# A nanobody against a CENP-V/GFA domain-containing protein

## The starting design

The starting design was a 126-residue nanobody (VHH): EVQLVESGGGLVQPGGSLRLSCAASGRTDSILLMAWYRQAPGKGRELVAGITIRNITLYADSVKGRFTISRDNAKNTLYLQMNSLRPEDTAVYYCVAERLKYFGSSSTDKGRFAYWGQGTLVTVSS

Its target was a CENP-V/GFA domain-containing protein from Pseudomonadota, possibly a single domain of it: MKGQCHCGAVRILVPAPPEQVSRCNCSLCRKTGWIGGYWPPDDVQIEAKPEALNPYVQGDRMITTWNCVTCGTHTHWTPVTAPPDRMGVNMRIFGPEEWQHLQVCEVDGASY

Co-folded model of the target and the binder:
């Protein structure tokens, strides 16, 4: 399934819909409206010029979150941990009909 | 594909300094983040330091204030300046690059998300 940021500068291809989606109540996820799907990084393909992506690094979380420089859409995060076993994609970059029927897993990220 | 070659490891006394280098070649224009990891004997690999394409840096708590990550974009080279070295810094140090898996006009990018160097040994001992 394919999705993109609002302006189209960042496009993401994943191999299949996830089994479930995640909603996290931590400050970053709540404030950005993040709905997460997860895949191995080797299964996710991203069409973007590197300069189209803006990183935000949380040192104690060991991930880099990315947003589009032009339109601000938060698209994905990548691991900084080894081995990198998964990454997250914002399901909101896909059409709502592609994920709104999926079970939502509530994640208590605020207690971290 | 991305190839990474580390150098600069060796034997140094406690309190000494070393500078590690990692030369990157191949499809380096797709790299979003480079990092140094280390693996001490009998332990898993751990992040030491990372730097993004916008020069945002991060450090493990154990090395903050002693190690400095930097890069030279003209030479496609990543550096780690290690000062005030301690015996617990003894490890094999790996260079890592994370890149876009680009799908362009097709979905045929069969490369990896992350590429690792072969490592360079740092030994801190009297």
């Amino acid at each position: 399934m394919k999705g993109q940021c609002h302006c189209g500068a960042v496009r993401i291809l994943v191999p299949a819909p996830p089994e479930q989606v995640s909603r996290c109540n931590c400050s970053l996820c709540r404030k950005t409206g993040w709905i997460g799907g997860y895949w191995p990084p080797d299964d996710v393909q991203i069409e973007a010029k590197p300069e189209a992506l803006n990183p935000y690094v949380q040192g104690d979380r060991m991930i880099t979150t990315w947003n589009c420089v032009t339109c601000g859409t938060h698209t994905h995060w990548t691991p900084v941990t080894a081995p990198p076993d998964r990454m997250g994609v914002n399901m909101r970059i896909f059409g709502p009909e592609e994920w709104q029927h999926l079970q939502v897993c509530e994640v208590d990220g605020a207690s971290y | 594909e991305v190839q990474l070659v580390e150098s600069g490891g060796g034997l140094v006394q406690p309190g000494g300094s070393l500078r590690l280098s990692c030369a990157a070649s191949g499809r380096t224009d797709s790299i979003l983040l480079m990092a140094w990891y280390r693996q001490a004997p009998g332990k898993g690999r751990e992040l030491v330091a990372g730097i993004t394409i916008r020069n945002i840096t991060l450090y493990a708590d154990s090395v903050k204030g002693r190690f400095t990550i930097s890069r030279d974009n003209a030479k496609n080279t990543l550096y780690l300046q290690m000062n005030s070295l301690r015996p617990e810094d003894t490890a094999v140090y790996y260079c890592v690059a994370e890149r876009l898996k680009y799908f362009g006009s097709s979905s045929t990018d069969k490369g990896r998300f992350a590429y690792w160097g072969q490592g360079t040994l740092v030994t801190v001992s009297s």

Residues are numbered sequentially along each chain, not by an antibody scheme. All structures and outcomes here came from computed predictions rather than measured binding.

The nanobody used all three CDR loops and part of its framework. In CDR1, Leu32 lay against target Pro50, Leu53 and Trp66. CDR2 covered target Pro50, Pro55 and Val57, with its Arg54 hydrogen-bonded to the target backbone. CDR3 set Phe113 among target Pro41, Thr78, Pro79 and Pro84, and paired Arg112 with target Asp42. Framework residues Tyr37, Leu47 and Trp116 met the target around Val80 to Ala82.

Each round compared a variant of the binder with the reference, the best design up to that point.

## Round 1: p.Lys101Tyr + p.Arg112Ser

Under p.Lys101Tyr + p.Arg112Ser, predicted affinity for the target went down. Binder Lys101 had hydrogen-bonded to the backbone of target Asp42, and binder Arg112 had formed a salt bridge with its side chain. The variant lacked both positive charges and could not be placed reliably, so its contacts were unknown.

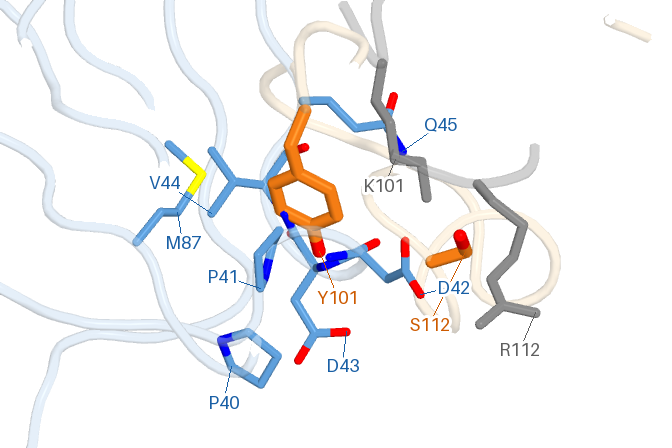
The p.Lys101Tyr + p.Arg112Ser sites, with old side chains in gray, new ones in orange and target residues, including Asp42 and Gln45, in blue. Each close-up shows one of several predicted models, with close polar atoms joined by dashes; the text counts only contacts that most of the models share.

## Round 2: p.Arg54Asn

Upon p.Arg54Asn, the complex was predicted to form less readily. Binder Arg54 had rested on target Pro55 and hydrogen-bonded to the backbone of target Glu51 and Leu53. No dependable pose emerged, but asparagine was probably too short to reproduce those interactions.

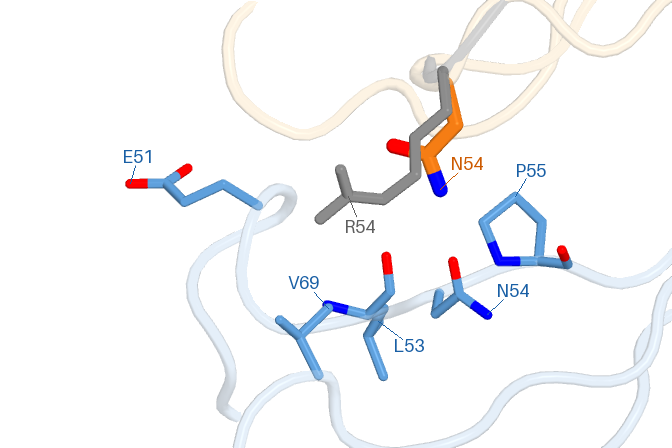
The p.Arg54Asn site beside target Glu51, Leu53 and Pro55.

## Round 3: p.Gly104Asn + p.Asp109Asn

The change was p.Gly104Asn + p.Asp109Asn, and the binder's predicted hold on the target was looser. Binder Gly104 had only grazed target Glu47, while binder Asp109 had made a backbone hydrogen bond to target Gln45. The variant's placement was uncertain, and neither substitution could be singled out.

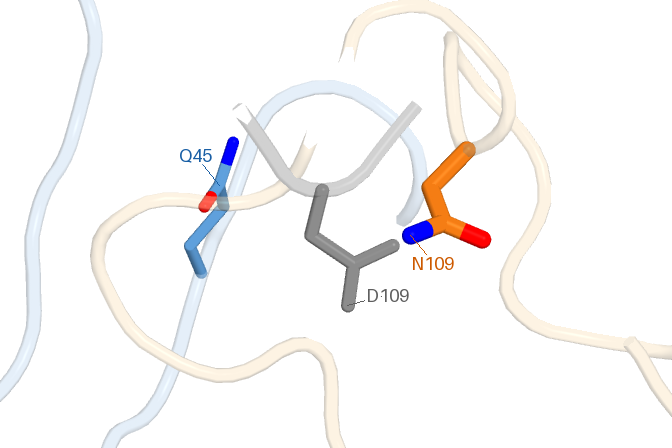
The p.Asp109Asn site beside target Gln45.

## Round 4: p.Arg112Ser

Under p.Arg112Ser, predicted affinity held about steady, and the starting design remained the reference. The salt bridge to target Asp42 disappeared, and the serine lay against target Pro84. As the pose shifted, binder Leu33 and Leu47 reached target Pro55 and Val57, while binder Tyr37 traded contacts around target Val80 to Ala82 for target Met62. The salt bridge therefore seemed dispensable, which implicated the tyrosine, or the combination, in round 1.

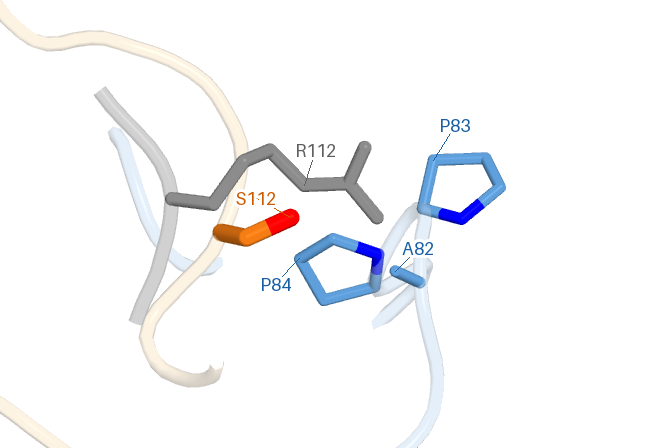
The p.Arg112Ser site beside target Ala82, Pro83 and Pro84.

## Round 5: p.Glu98Arg + p.Arg112Ser

Upon p.Glu98Arg + p.Arg112Ser, the complex was expected to form less readily. Binder Glu98 had brushed target Thr78, Pro79 and Val80, and the variant had no trustworthy pose. Since the serine alone had been neutral, the likely cause was the longer, oppositely charged side chain at position 98.

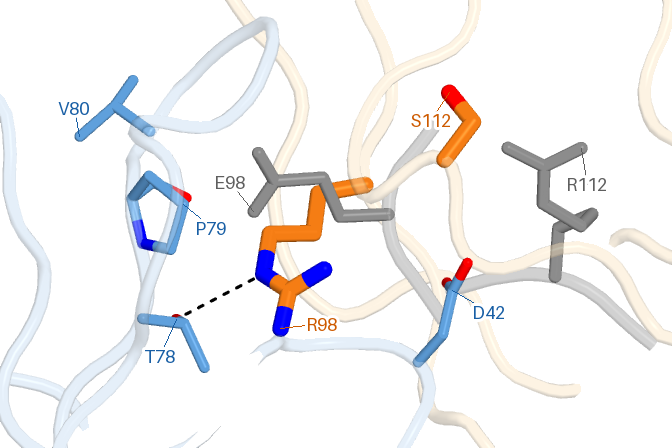
The p.Glu98Arg + p.Arg112Ser sites with target Asp42, Thr78, Pro79 and Val80.

## Round 6: p.Thr52Asp + p.Arg112Ser

The change was p.Thr52Asp + p.Arg112Ser, and the predicted hold was tighter, so both substitutions entered the reference. The aspartate lay on target Pro55 as the threonine had, and the serine made no lasting contact. The pose shifted, again bringing binder Leu33 to target Pro55 and binder Leu47 to target Val57.

Comparison with round 4 pointed to binder Asp52 as the source of the gain, at least alongside Ser112. The contacts did not explain why, since both rounds gained much the same packing.

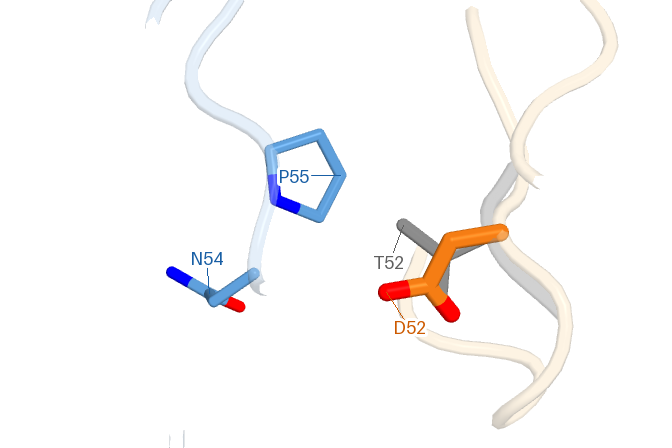
The p.Thr52Asp site beside target Asn54 and Pro55.

## Round 7: p.Glu98Tyr + p.Leu100Ser

Under p.Glu98Tyr + p.Leu100Ser, predicted affinity fell sharply. In the new reference, binder Glu98 hydrogen-bonded to target Thr64, and binder Leu100 covered target Ile46 and Pro50. The variant could not be positioned with confidence. Losing the carboxylate, the nonpolar leucine or both may have been responsible.

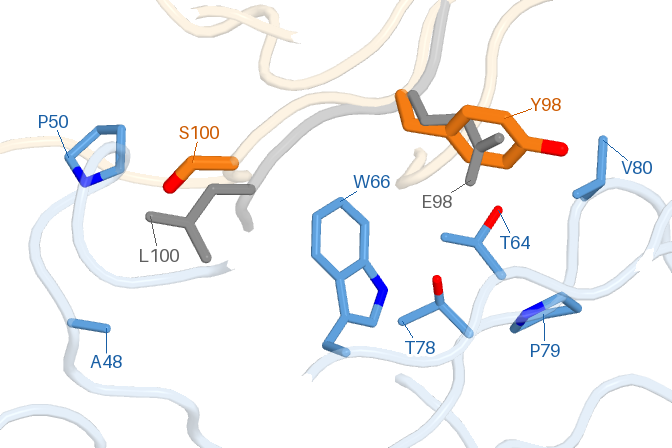
The p.Glu98Tyr + p.Leu100Ser sites with target Pro50, Thr64 and Trp66.

## Round 8: p.Asp52Tyr + p.Ile53Gly

Upon p.Asp52Tyr + p.Ile53Gly, the complex was predicted to form far less readily. Binder Asp52 had touched target Pro55, and binder Ile53 had lain against target Pro50 and Glu51. No reliable pose remained. Adding a bulky ring while removing the neighboring side chain plausibly spoiled the fit of CDR2.

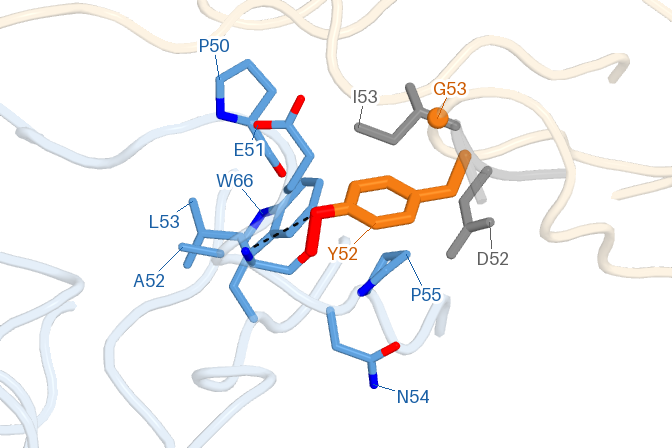
The p.Asp52Tyr + p.Ile53Gly sites with target Pro50, Glu51 and Pro55.

## Round 9: p.Glu98Ile + p.Phe103Leu

The change was p.Glu98Ile + p.Phe103Leu, and the computed hold was much looser. Isoleucine could not supply the glutamate's hydrogen bond to target Thr64, and leucine offered less surface than the ring that had rested on target Gln45. With no credible pose, the two effects could not be separated.

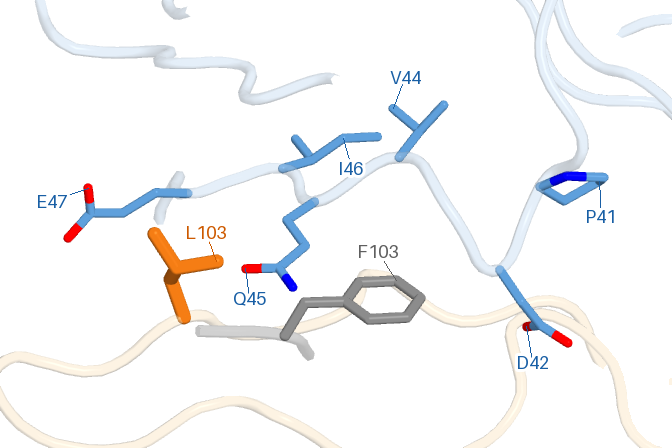
The p.Phe103Leu site beside target Gln45, Ile46 and Glu47.

## Round 10: p.Ile53Gly + p.Gly104Leu

Under p.Ile53Gly + p.Gly104Leu, predicted affinity went down. Binder position 53 lost its packing against target Pro50 and Glu51, while the new leucine reached target Gln45. The added contact may have been worth less than the lost one, or replacing binder Gly104 may have carried its own cost.

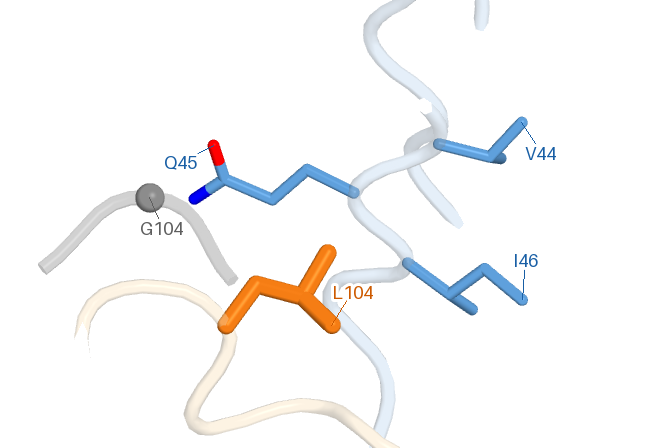
The p.Gly104Leu site beside target Val44, Gln45 and Ile46.

## Round 11: p.Leu32Ile + p.Ile53Val

Upon p.Leu32Ile + p.Ile53Val, the complex was predicted to form more readily, and both substitutions were carried forward. Binder Ile32 still met target Pro50 and Trp66, and binder Val53 still met target Pro50 and Glu51. Elsewhere, binder Leu100 gained target Leu53, while binder Leu58 lost target Val57. These β-branched side chains perhaps fitted more closely around the proline, although neither was tested alone.

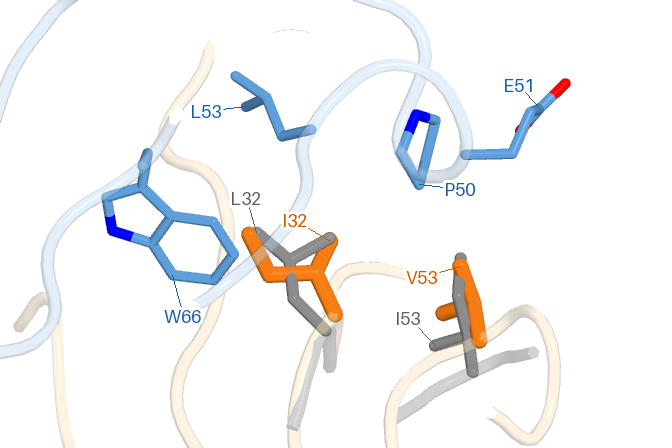
The p.Leu32Ile + p.Ile53Val sites with target Pro50, Glu51, Leu53 and Trp66.

## Round 12: p.Arg54Phe + p.Phe113Tyr

The change was p.Arg54Phe + p.Phe113Tyr, and the predicted hold was far looser. By then, binder Arg54 lay along target Glu51 and Val69 and hydrogen-bonded to target Asn54. Binder Phe113 sat among target Pro41, Thr78 and Met87. The variant's pose was unresolved, but it lacked the arginine's hydrogen-bond donors and may have pushed a hydroxyl into a largely nonpolar site.

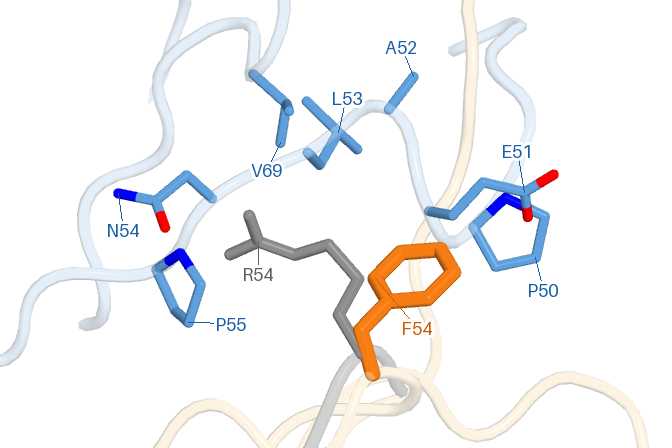
The p.Arg54Phe site beside target Glu51, Asn54 and Val69.

## Round 13: p.Arg54Ser

Under p.Arg54Ser, predicted affinity dropped steeply. The serine scarcely reached target Glu51, and both the packing on target Val69 and the hydrogen bond to target Asn54 were gone. New contacts from binder Leu58 to target Val57 and binder Lys110 to target Asp42 did not compensate. This single substitution suggested that the arginine was an anchor.

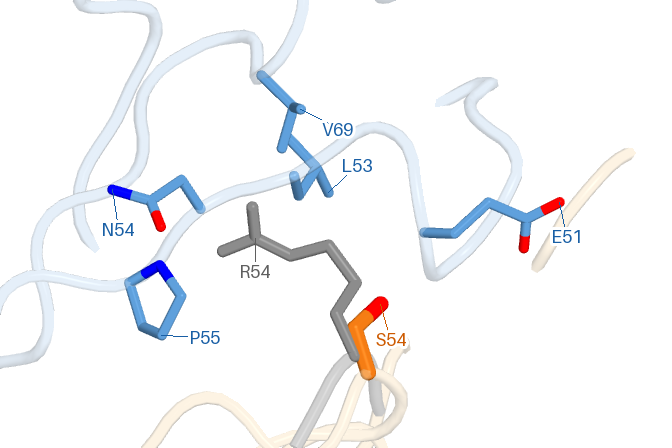
The p.Arg54Ser site beside target Glu51, Asn54 and Val69.

## Round 14: p.Lys101Tyr

Upon p.Lys101Tyr, the complex was expected to form more readily, and the variant became the reference. The lysine's salt bridge to target Asp42 was lost, and the tyrosine only skimmed target Ile46 and Ala48. Binder Leu58 regained target Val57, binder Glu98 gained target Val80, and binder Leu100 moved from target Ile46 and Leu53 to Pro50.

The benefit therefore seemed indirect, arising from repacking elsewhere. The same tyrosine, also with Ser112, had fared worse in round 1, so its value apparently depended on the other substitutions acquired since.

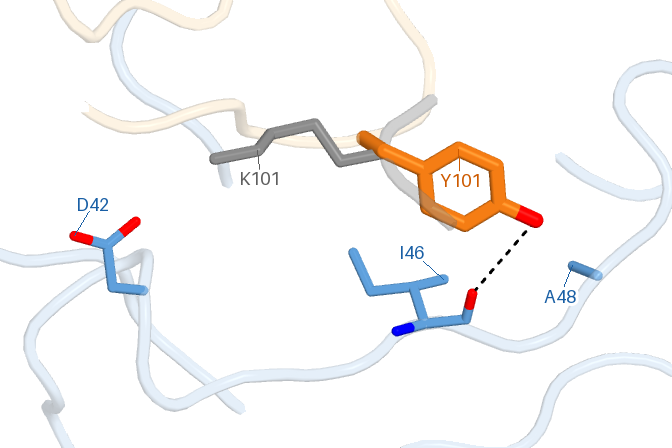
The p.Lys101Tyr site beside target Asp42, Ile46 and Ala48.

## Round 15: p.Arg54Lys

The change was p.Arg54Lys, and the modelled hold was much looser. Lysine kept the charge and the packing on target Glu51 and Val69, but hydrogen-bonded to the backbone of target Leu53 instead of to target Asn54. Binder Leu100 slipped back off target Pro50, and binder Tyr102 lost target Pro41 and Asp42. A long, positive side chain was apparently insufficient without arginine's flat guanidinium group and its multiple donors.

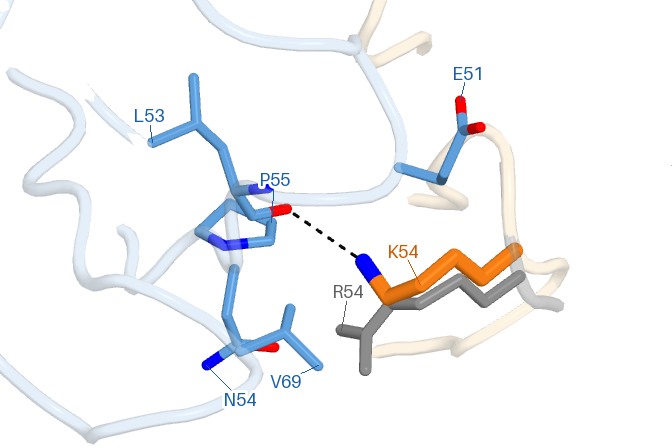
The p.Arg54Lys site beside target Glu51, Leu53, Asn54 and Val69.

## Round 16: p.Leu58Thr

Under p.Leu58Thr, predicted affinity declined. Binder Leu58 had covered target Pro55 and Val57, whereas the threonine found no consistent partner. Binder Tyr37, Glu98 and Leu100 also lost packing. The shorter, more polar side chain probably could not span this hydrophobic patch.

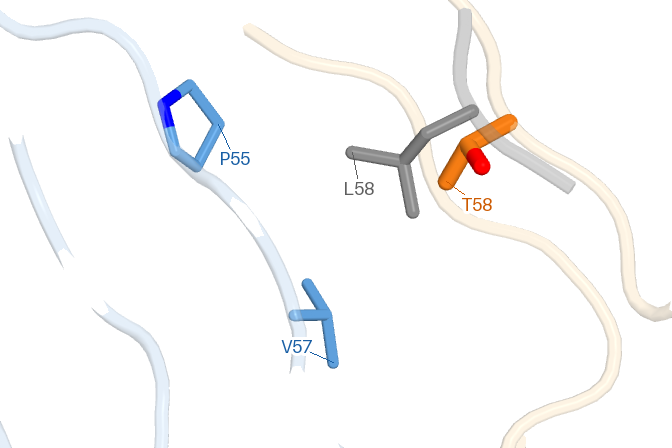
The p.Leu58Thr site beside target Pro55 and Val57.

## Round 17: p.Ile32Phe + p.Gly104Arg

Upon p.Ile32Phe + p.Gly104Arg, the complex was predicted to form much less readily. Binder Ile32 had fitted against target Pro50 and Trp66, while binder Gly104 had hardly met target Asp42. No convincing pose was found. Both substitutions added bulk, and either could have crowded the interface or distorted a loop.

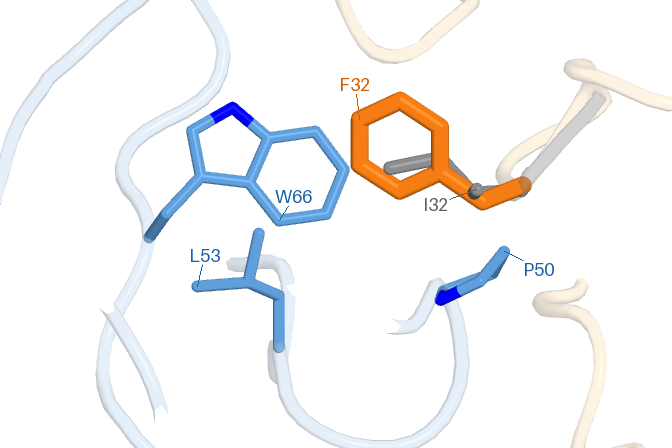
The p.Ile32Phe site beside target Pro50, Leu53 and Trp66.

## Round 18: p.Gly104Tyr

The change was p.Gly104Tyr, and the expected hold was far looser. The tyrosine made no stable contact. Binder Leu100 exchanged target Pro50 for Ile46, binder Glu98 lost target Val80, and binder Tyr102 lost target Pro41. Glycine's small size or backbone freedom probably helped CDR3 adopt its shape, consistent with the losses whenever it had been replaced as part of a pair.

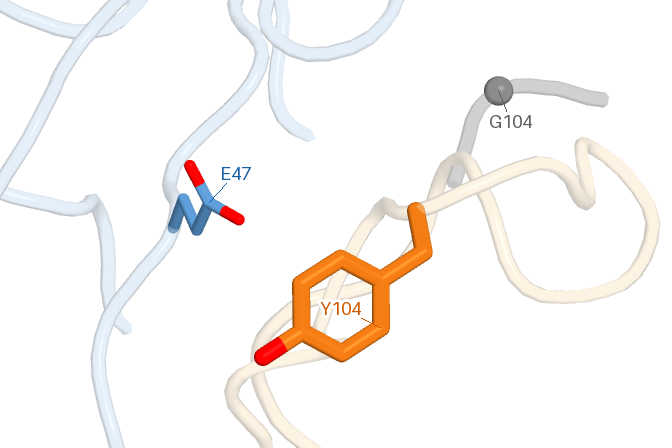
The p.Gly104Tyr site with target Glu47.

## Round 19: p.Arg54Tyr + p.Ala114Met

Under p.Arg54Tyr + p.Ala114Met, predicted affinity went down markedly. The arginine had bonded to target Asn54 and the alanine had sat against target Val80, but the variant's contacts could not be established. Earlier rounds made the loss of arginine a likely cause and left the methionine's effect unknown.

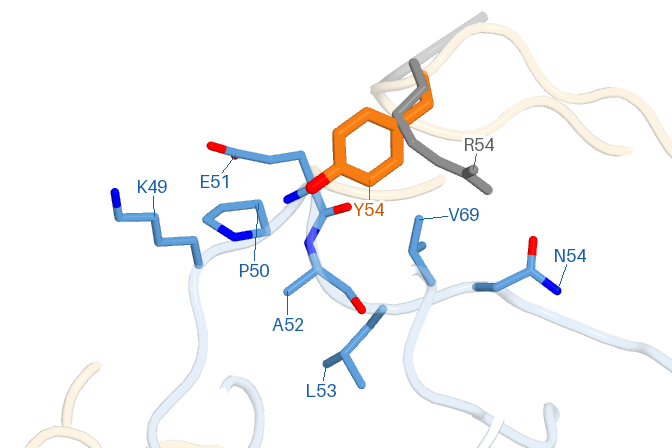
The p.Arg54Tyr site beside target Glu51, Asn54 and Val69.

## The final design

The best design overall was the reference established in round 14: EVQLVESGGGLVQPGGSLRLSCAASGRTDSIILMAWYRQAPGKGRELVAGIDVRNITLYADSVKGRFTISRDNAKNTLYLQMNSLRPEDTAVYYCVAERLYYFGSSSTDKGSFAYWGQGTLVTVSS

It carried p.Leu32Ile + p.Thr52Asp + p.Ile53Val + p.Lys101Tyr + p.Arg112Ser. It was predicted to bind far better than the starting design, although confidence in its modelled interface was only moderate.

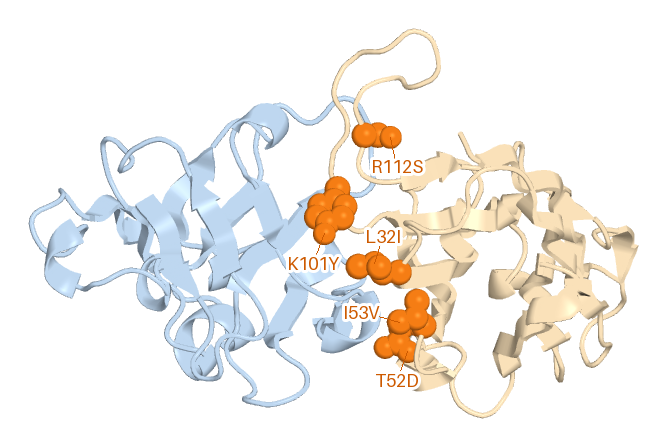
The whole final complex, with the target in pale blue, the binder in pale orange and side chains that differ from the start as orange spheres.

## What the predictions favored

The predictions favored aliphatic side chains over the target's nonpolar patches. Binder Ile32, Val53 and Leu100 surrounded target Pro50, while binder Leu33, Leu47 and Leu58 covered target Pro55 and Val57. Aromatic rings occupied the other side, with binder Tyr102 and Phe113 near target Pro41 and Pro84, and binder Tyr37 and Trp116 on target Met62, although none of these rings was varied alone.

The clearest polar preference was arginine at binder position 54, hydrogen-bonded to target Asn54, for which even lysine was no replacement. The predictions also favored binder Asp52 beside target Pro55 and, less certainly, binder Glu98 facing target Thr64. Salt bridges to target Asp42 appeared dispensable, and binder Tyr101 helped only in the later background.

The substitutions to avoid in the binder were those that replaced Arg54, shortened Leu58 to threonine or added bulk at Gly104. Paired substitutions also argued against replacing Glu98, putting rings at positions 32 or 52, and stripping the nonpolar side chains from positions 53 or 100.